# Reshaping a minibinder's interface with a LytTr domain protein

The surface this binder covers combines strands bearing aromatic and aliphatic side chains with polar loops and the edge of a helix. It belongs to a LytTr DNA-binding domain-containing protein from Geosporobacter subterraneus, and the sequence shown may be a single domain. All structures and binding effects here are predicted by computer, not measured at the bench.

Target: MKPFSEERLDITIQRLRKGCTHKLASYDYNQEKMLDCFVNLKLMDKIAVWDQEKIKIIDFQEILYVTVEGRQSVIITEFGRFFVHLNLKELEVKLPKEKFFRTHRAFIINLENIDEISLWFNNTFVVRMKNCRDEIPVSRTFVKEFRNAIGL

Starting binder: PSREEIEESFIQKFHLMARELMDPDPSEKSLRKAVAELIRLIRRRGFSPVEVFRKAMRQLREIGIPEKYLERLEKIFEDEYERVLAE

The 87-residue binder lays its first helix across target W120, V126, P137 and F107. The following loop passes target S139 and R140, and the second helix meets target F121. Each candidate mutates the incumbent, the best binder so far.

## Helix 1 and its surroundings

The first candidate changes R to L at position 19, E to R at 20 and D to F at 23. It scores far below the starting design, with no reliable placement on the target. Binder R19 had rested against target H104 and F107, while E20 formed a salt bridge with target R140. An arginine at 20 may repel that former partner.

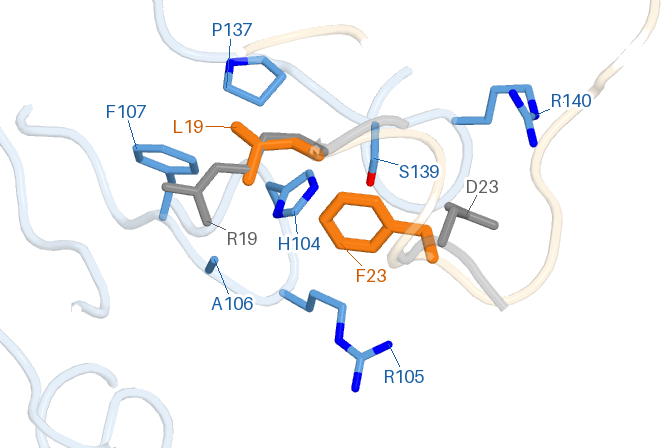
R to L at 19 and D to F at 23, overlaid on the earlier pose near target H104, F107 and R140, with old side chains gray, new ones orange and target residues blue. Throughout, dashed lines are the polar contacts of just the one model drawn; the discussion ignores those that don't recur across predictions.

Changing E to I at position 5, E to I at 8 and R to Q at 19 is predicted to diminish binding sharply. Binder E5 had touched target R133, whereas E8 had no steady partner. Glutamine may cover less of target H104 and F107 than arginine, but no convincing complex emerges to confirm this.

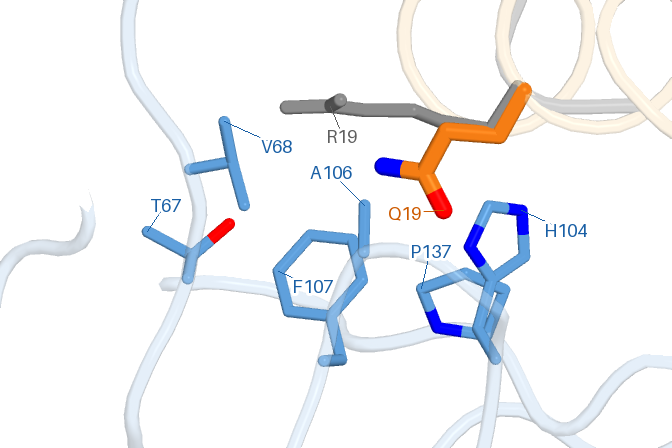
R to Q at 19, overlaid on the earlier pose near target H104 and F107.

Next come E to Y at position 20 and D to E at 79. This candidate scores above the starting design and becomes the incumbent. Binder Y20 gives up the salt bridge to target R140, keeps contact with F121 and hydrogen-bonds to N122. Binder M22 also gains contact with target H104, and D23 with S139. Position 79, in helix 4, has no steady target contact, so the tyrosine is the likelier cause.

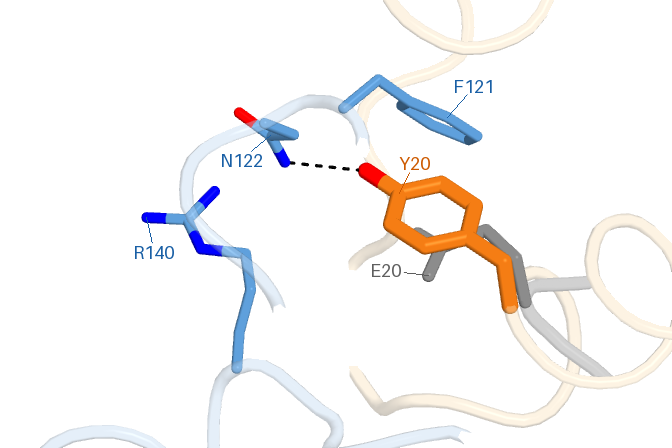
E to Y at 20, with target F121, N122 and R140.

With E to A at position 5, P to L at 24 and L to F at 31, affinity is expected to fall steeply, and the pose becomes uncertain. Alanine cannot keep binder E5's salt bridge to target R133. Losing the proline, which only grazed target T141, may loosen the loop, while a ring at 31 may crowd target F121.

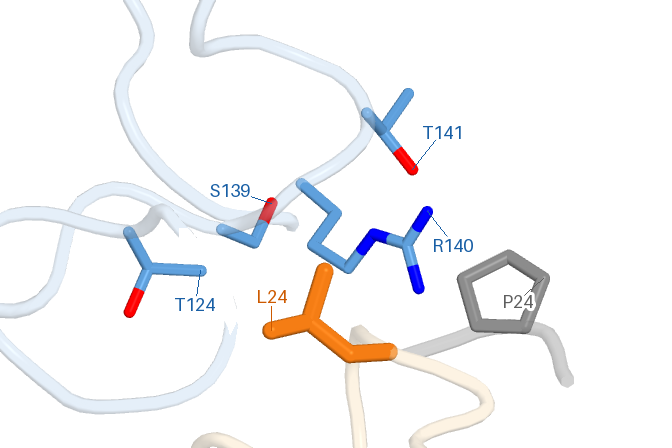
P to L at 24, overlaid on the earlier pose near target R140 and T141.

A candidate with L to K at position 16, R to I at 19 and M to F at 22 scores far below the incumbent. Binder L16 had nestled among target W120, V126, E135 and P137, and M22 lay against H104 and R105. Charge in the largely nonpolar site at 16 could be costly, though the new arrangement is unresolved.

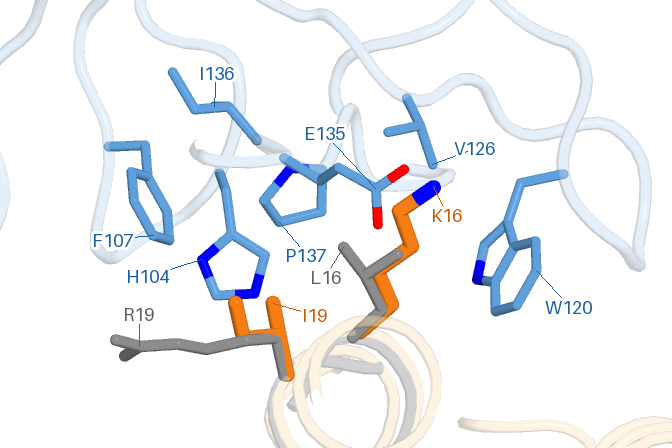
L to K at 16 and R to I at 19, overlaid on the earlier pose near target F107, W120 and P137.

Pairing L to S at position 16 with M to R at 22 is also predicted to diminish binding greatly, leaving no trustworthy pose. Serine is probably too small and polar to fill the leucine's place, and the arginine would bring positive charge close to target R105.

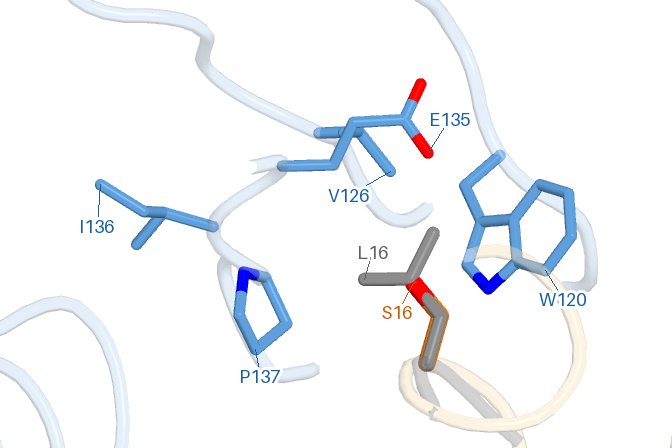
L to S at 16, overlaid on the earlier pose near target W120, V126 and P137.

## The loop, helix 2 and neighboring contacts

Mutating Y to D at position 20 and S to R at 30 is expected to reduce affinity severely. Both original residues touched target F121 and N122. Aspartate removes the ring, and arginine adds bulk and charge in helix 2; without a dependable pose, their effects cannot be separated.

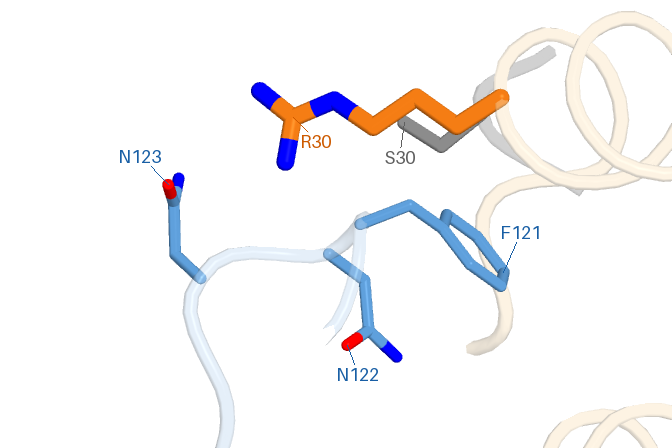
S to R at 30, with target F121 and N122.

The next candidate carries M to L at position 17, D to N at 23 and I to H at 63. It scores far below the incumbent and finds no clear docking position. Binder M17 had leaned on target W120, D23 hydrogen-bonded to S139, and I63, in helix 3, touched E69 and made a backbone hydrogen bond with G70. These contacts do not single out a cause.

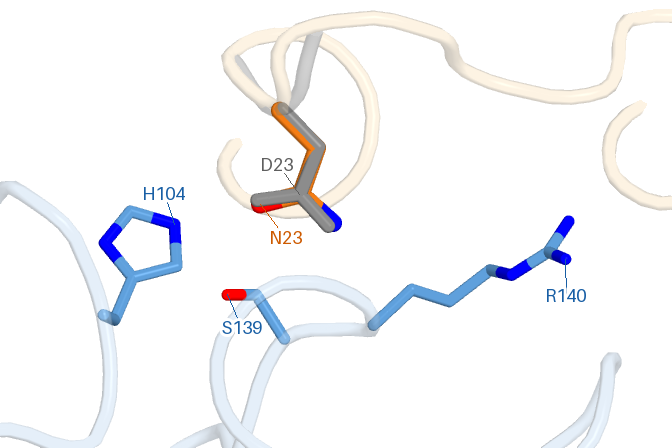
D to N at 23, overlaid on the earlier pose near target S139 and R140.

Together, D to E at position 23 and L to F at 31 are predicted to diminish binding. The longer E23 hydrogen-bonds to target H104 as well as S139, and F31 still meets target F121. However, binder Q12, M22 and S30 lose packing against target E135, H104 and F121, respectively. A local gain may come at the expense of the wider fit.

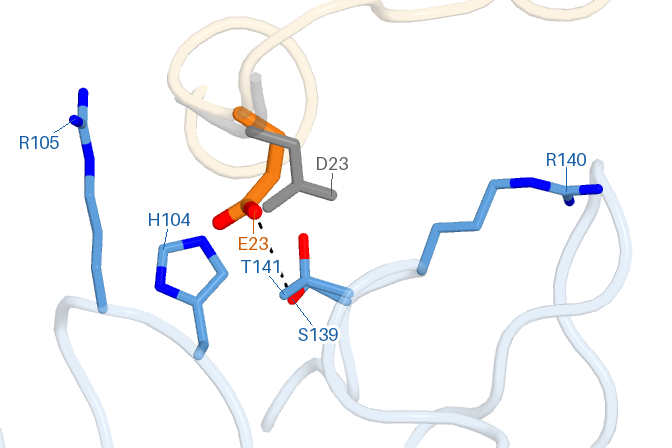
D to E at 23, with target H104 and S139.

Changing L to F at position 16 and M to E at 22 scores far below the incumbent, with the binder's placement in doubt. Phenylalanine stays nonpolar but may be too bulky between target W120 and P137. Glutamate could in principle pair with target R105, yet may lose the methionine's packing.

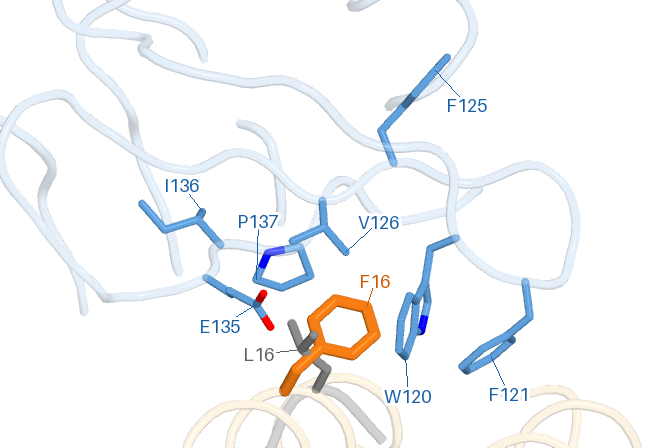
L to F at 16, with target W120, V126 and P137.

The combination of R to Y at position 19, D to E at 23 and S to E at 30 is expected to enhance affinity greatly, and it becomes the incumbent. Binder Y19 keeps the backbone hydrogen bond to target H104 and the packing on H104, F107 and P137, and now reaches A106. A flat ring plausibly suits this ring-rich patch.

Binder E23 touches target S139 without the earlier hydrogen bond, and E30 retains F121 and N122. Binder M22 and I63 lose packing on target H104 and E69. No single mutation is isolated here.

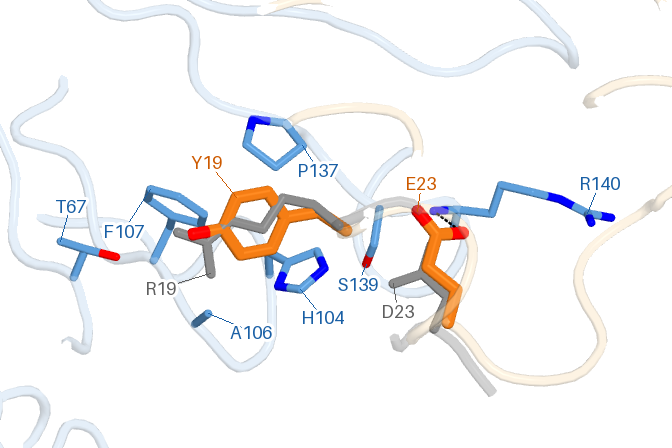
R to Y at 19 and D to E at 23, with target H104, A106, F107, P137 and S139.

A candidate with E to R at position 23 and E to D at 30 scores far below this new incumbent and yields no credible complex. Arginine beside target S139 may be repelled by nearby R140, and the shorter aspartate may fit target F121 and N122 differently.

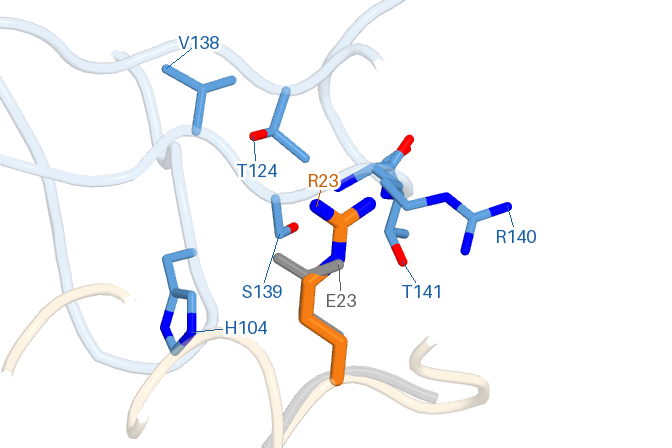
E to R at 23, overlaid on the earlier pose near target S139 and R140.

## Around target W120, F121 and F107

Changing Y to D at position 20, E to H at 30 and L to T at 31 is expected to reduce affinity. Binder D20 hydrogen-bonds to target W120, H30 to N122, and E23 to H104 and S139. Yet none of the mutated residues still packs against target F121, and binder M22 trades packing on R105 for a backbone hydrogen bond. The new polar bonds apparently cannot repay the lost nonpolar contact.

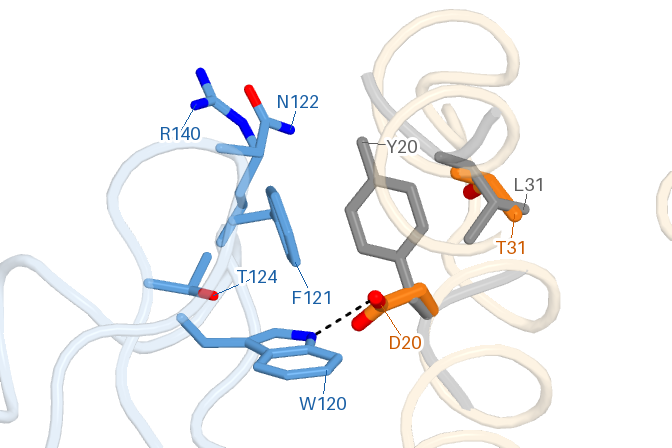
Y to D at 20 and L to T at 31, with target W120, F121 and N122.

The pair L to F at position 16 and L to I at 31 is predicted to diminish binding drastically, and no pose is well supported. Both remain hydrophobic, so shape is the likely problem: a larger ring near target V126 and P137, or a differently branched chain against F121.

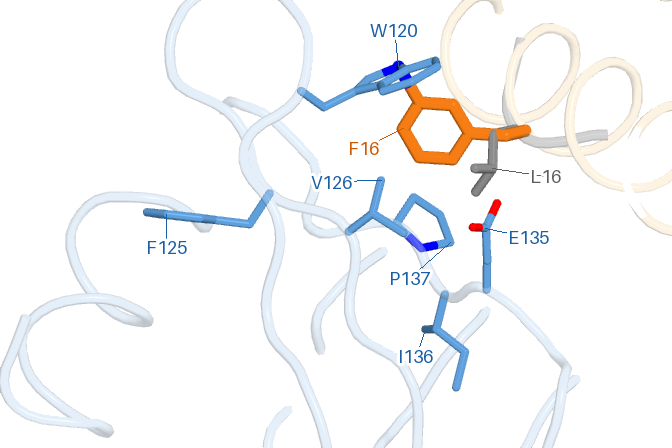
L to F at 16, with target W120, V126 and P137.

With M to Q at position 17, M to R at 22 and P to S at 24, the candidate scores far below the incumbent. Its binding geometry is unclear. Glutamine offers target W120 a more polar neighbor, arginine again approaches target R105, and serine may make the loop more flexible.

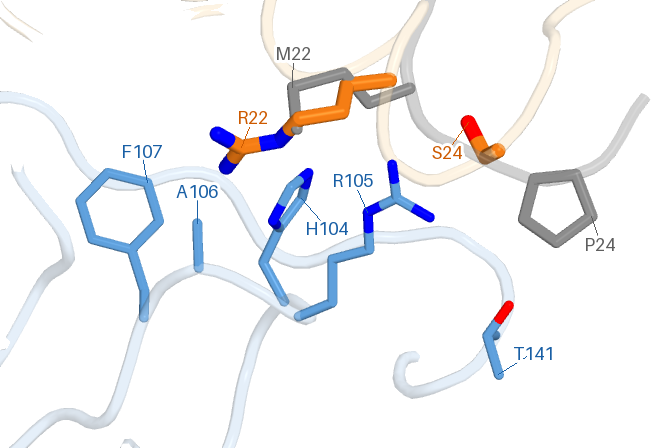
M to R at 22 and P to S at 24, overlaid on the earlier pose near target R105 and T141.

Mutating M to F at position 17 and E to D at 23 is predicted to boost binding, and both are carried forward. Where the methionine touched only target W120, binder F17 also reaches F121. The restored D23 contacts target S139 as the glutamate did, so the added aromatic packing is the more plausible explanation.

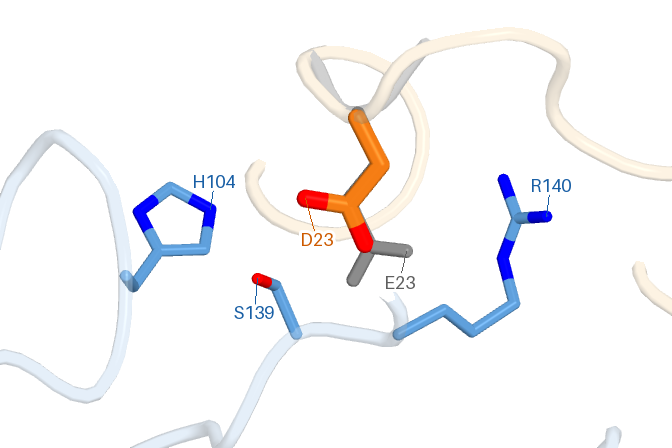
E to D at 23, with target H104, S139 and R140.

Changing Y to R at position 19 and Y to E at 20, both starting residues, scores far below the incumbent. Binder R19 loses target A106 and the backbone hydrogen bond to H104, while E20 loses N122. Binder Q12, M22 and D23 also shed packing contacts. Salt bridges from E20 and D23 to target R140 do not compensate. This supports the tyrosines as a pair without dividing the credit.

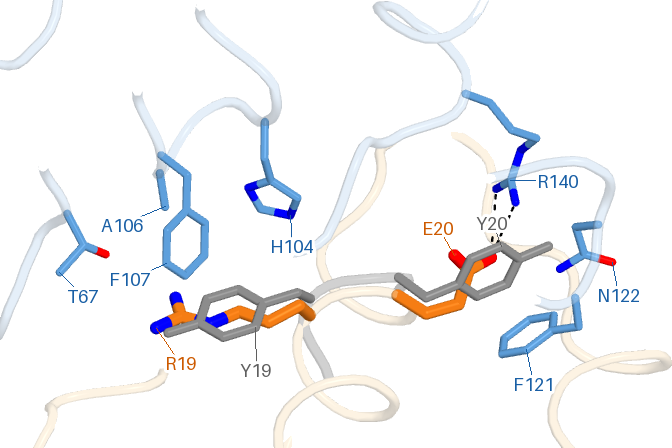
Y to R at 19 and Y to E at 20, with target H104, A106, F107, F121, N122 and R140.

## What this surface asks of a binder

The best design is the incumbent carrying F17, Y19, Y20, E30 and E79. It scores far above the start, and its interface is predicted with confidence.

Final binder: PSREEIEESFIQKFHLFAYYLMDPDPSEKELRKAVAELIRLIRRRGFSPVEVFRKAMRQLREIGIPEKYLERLEKIFEEEYERVLAE

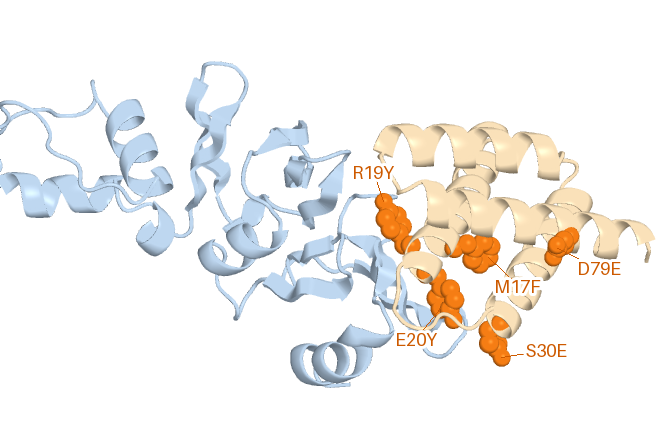
The final complex, with the target pale blue, the binder pale orange and side chains that differ from the start as orange spheres.

The predictions favor an aromatic face on helix 1: binder F17 against target W120 and F121, Y19 across H104, A106, F107 and P137, and Y20 against F121 and N122. They also favor keeping binder L16 among target W120, V126 and P137, M22 beside R105, and L31 on F121. Every candidate replacing these three scores lower, although always with other mutations present.

Around this core, the favored design has an acidic residue at 23 near target S139, proline at 24 and glutamate at 30 beside target F121 and N122. Binder E5 and K13 form salt bridges with target R133 and E135.

The predictions argue against resizing or charging position 16, placing arginine at 20, 22 or 23 near the target's arginines, and trading well-fitted nonpolar packing for extra hydrogen bonds or salt bridges.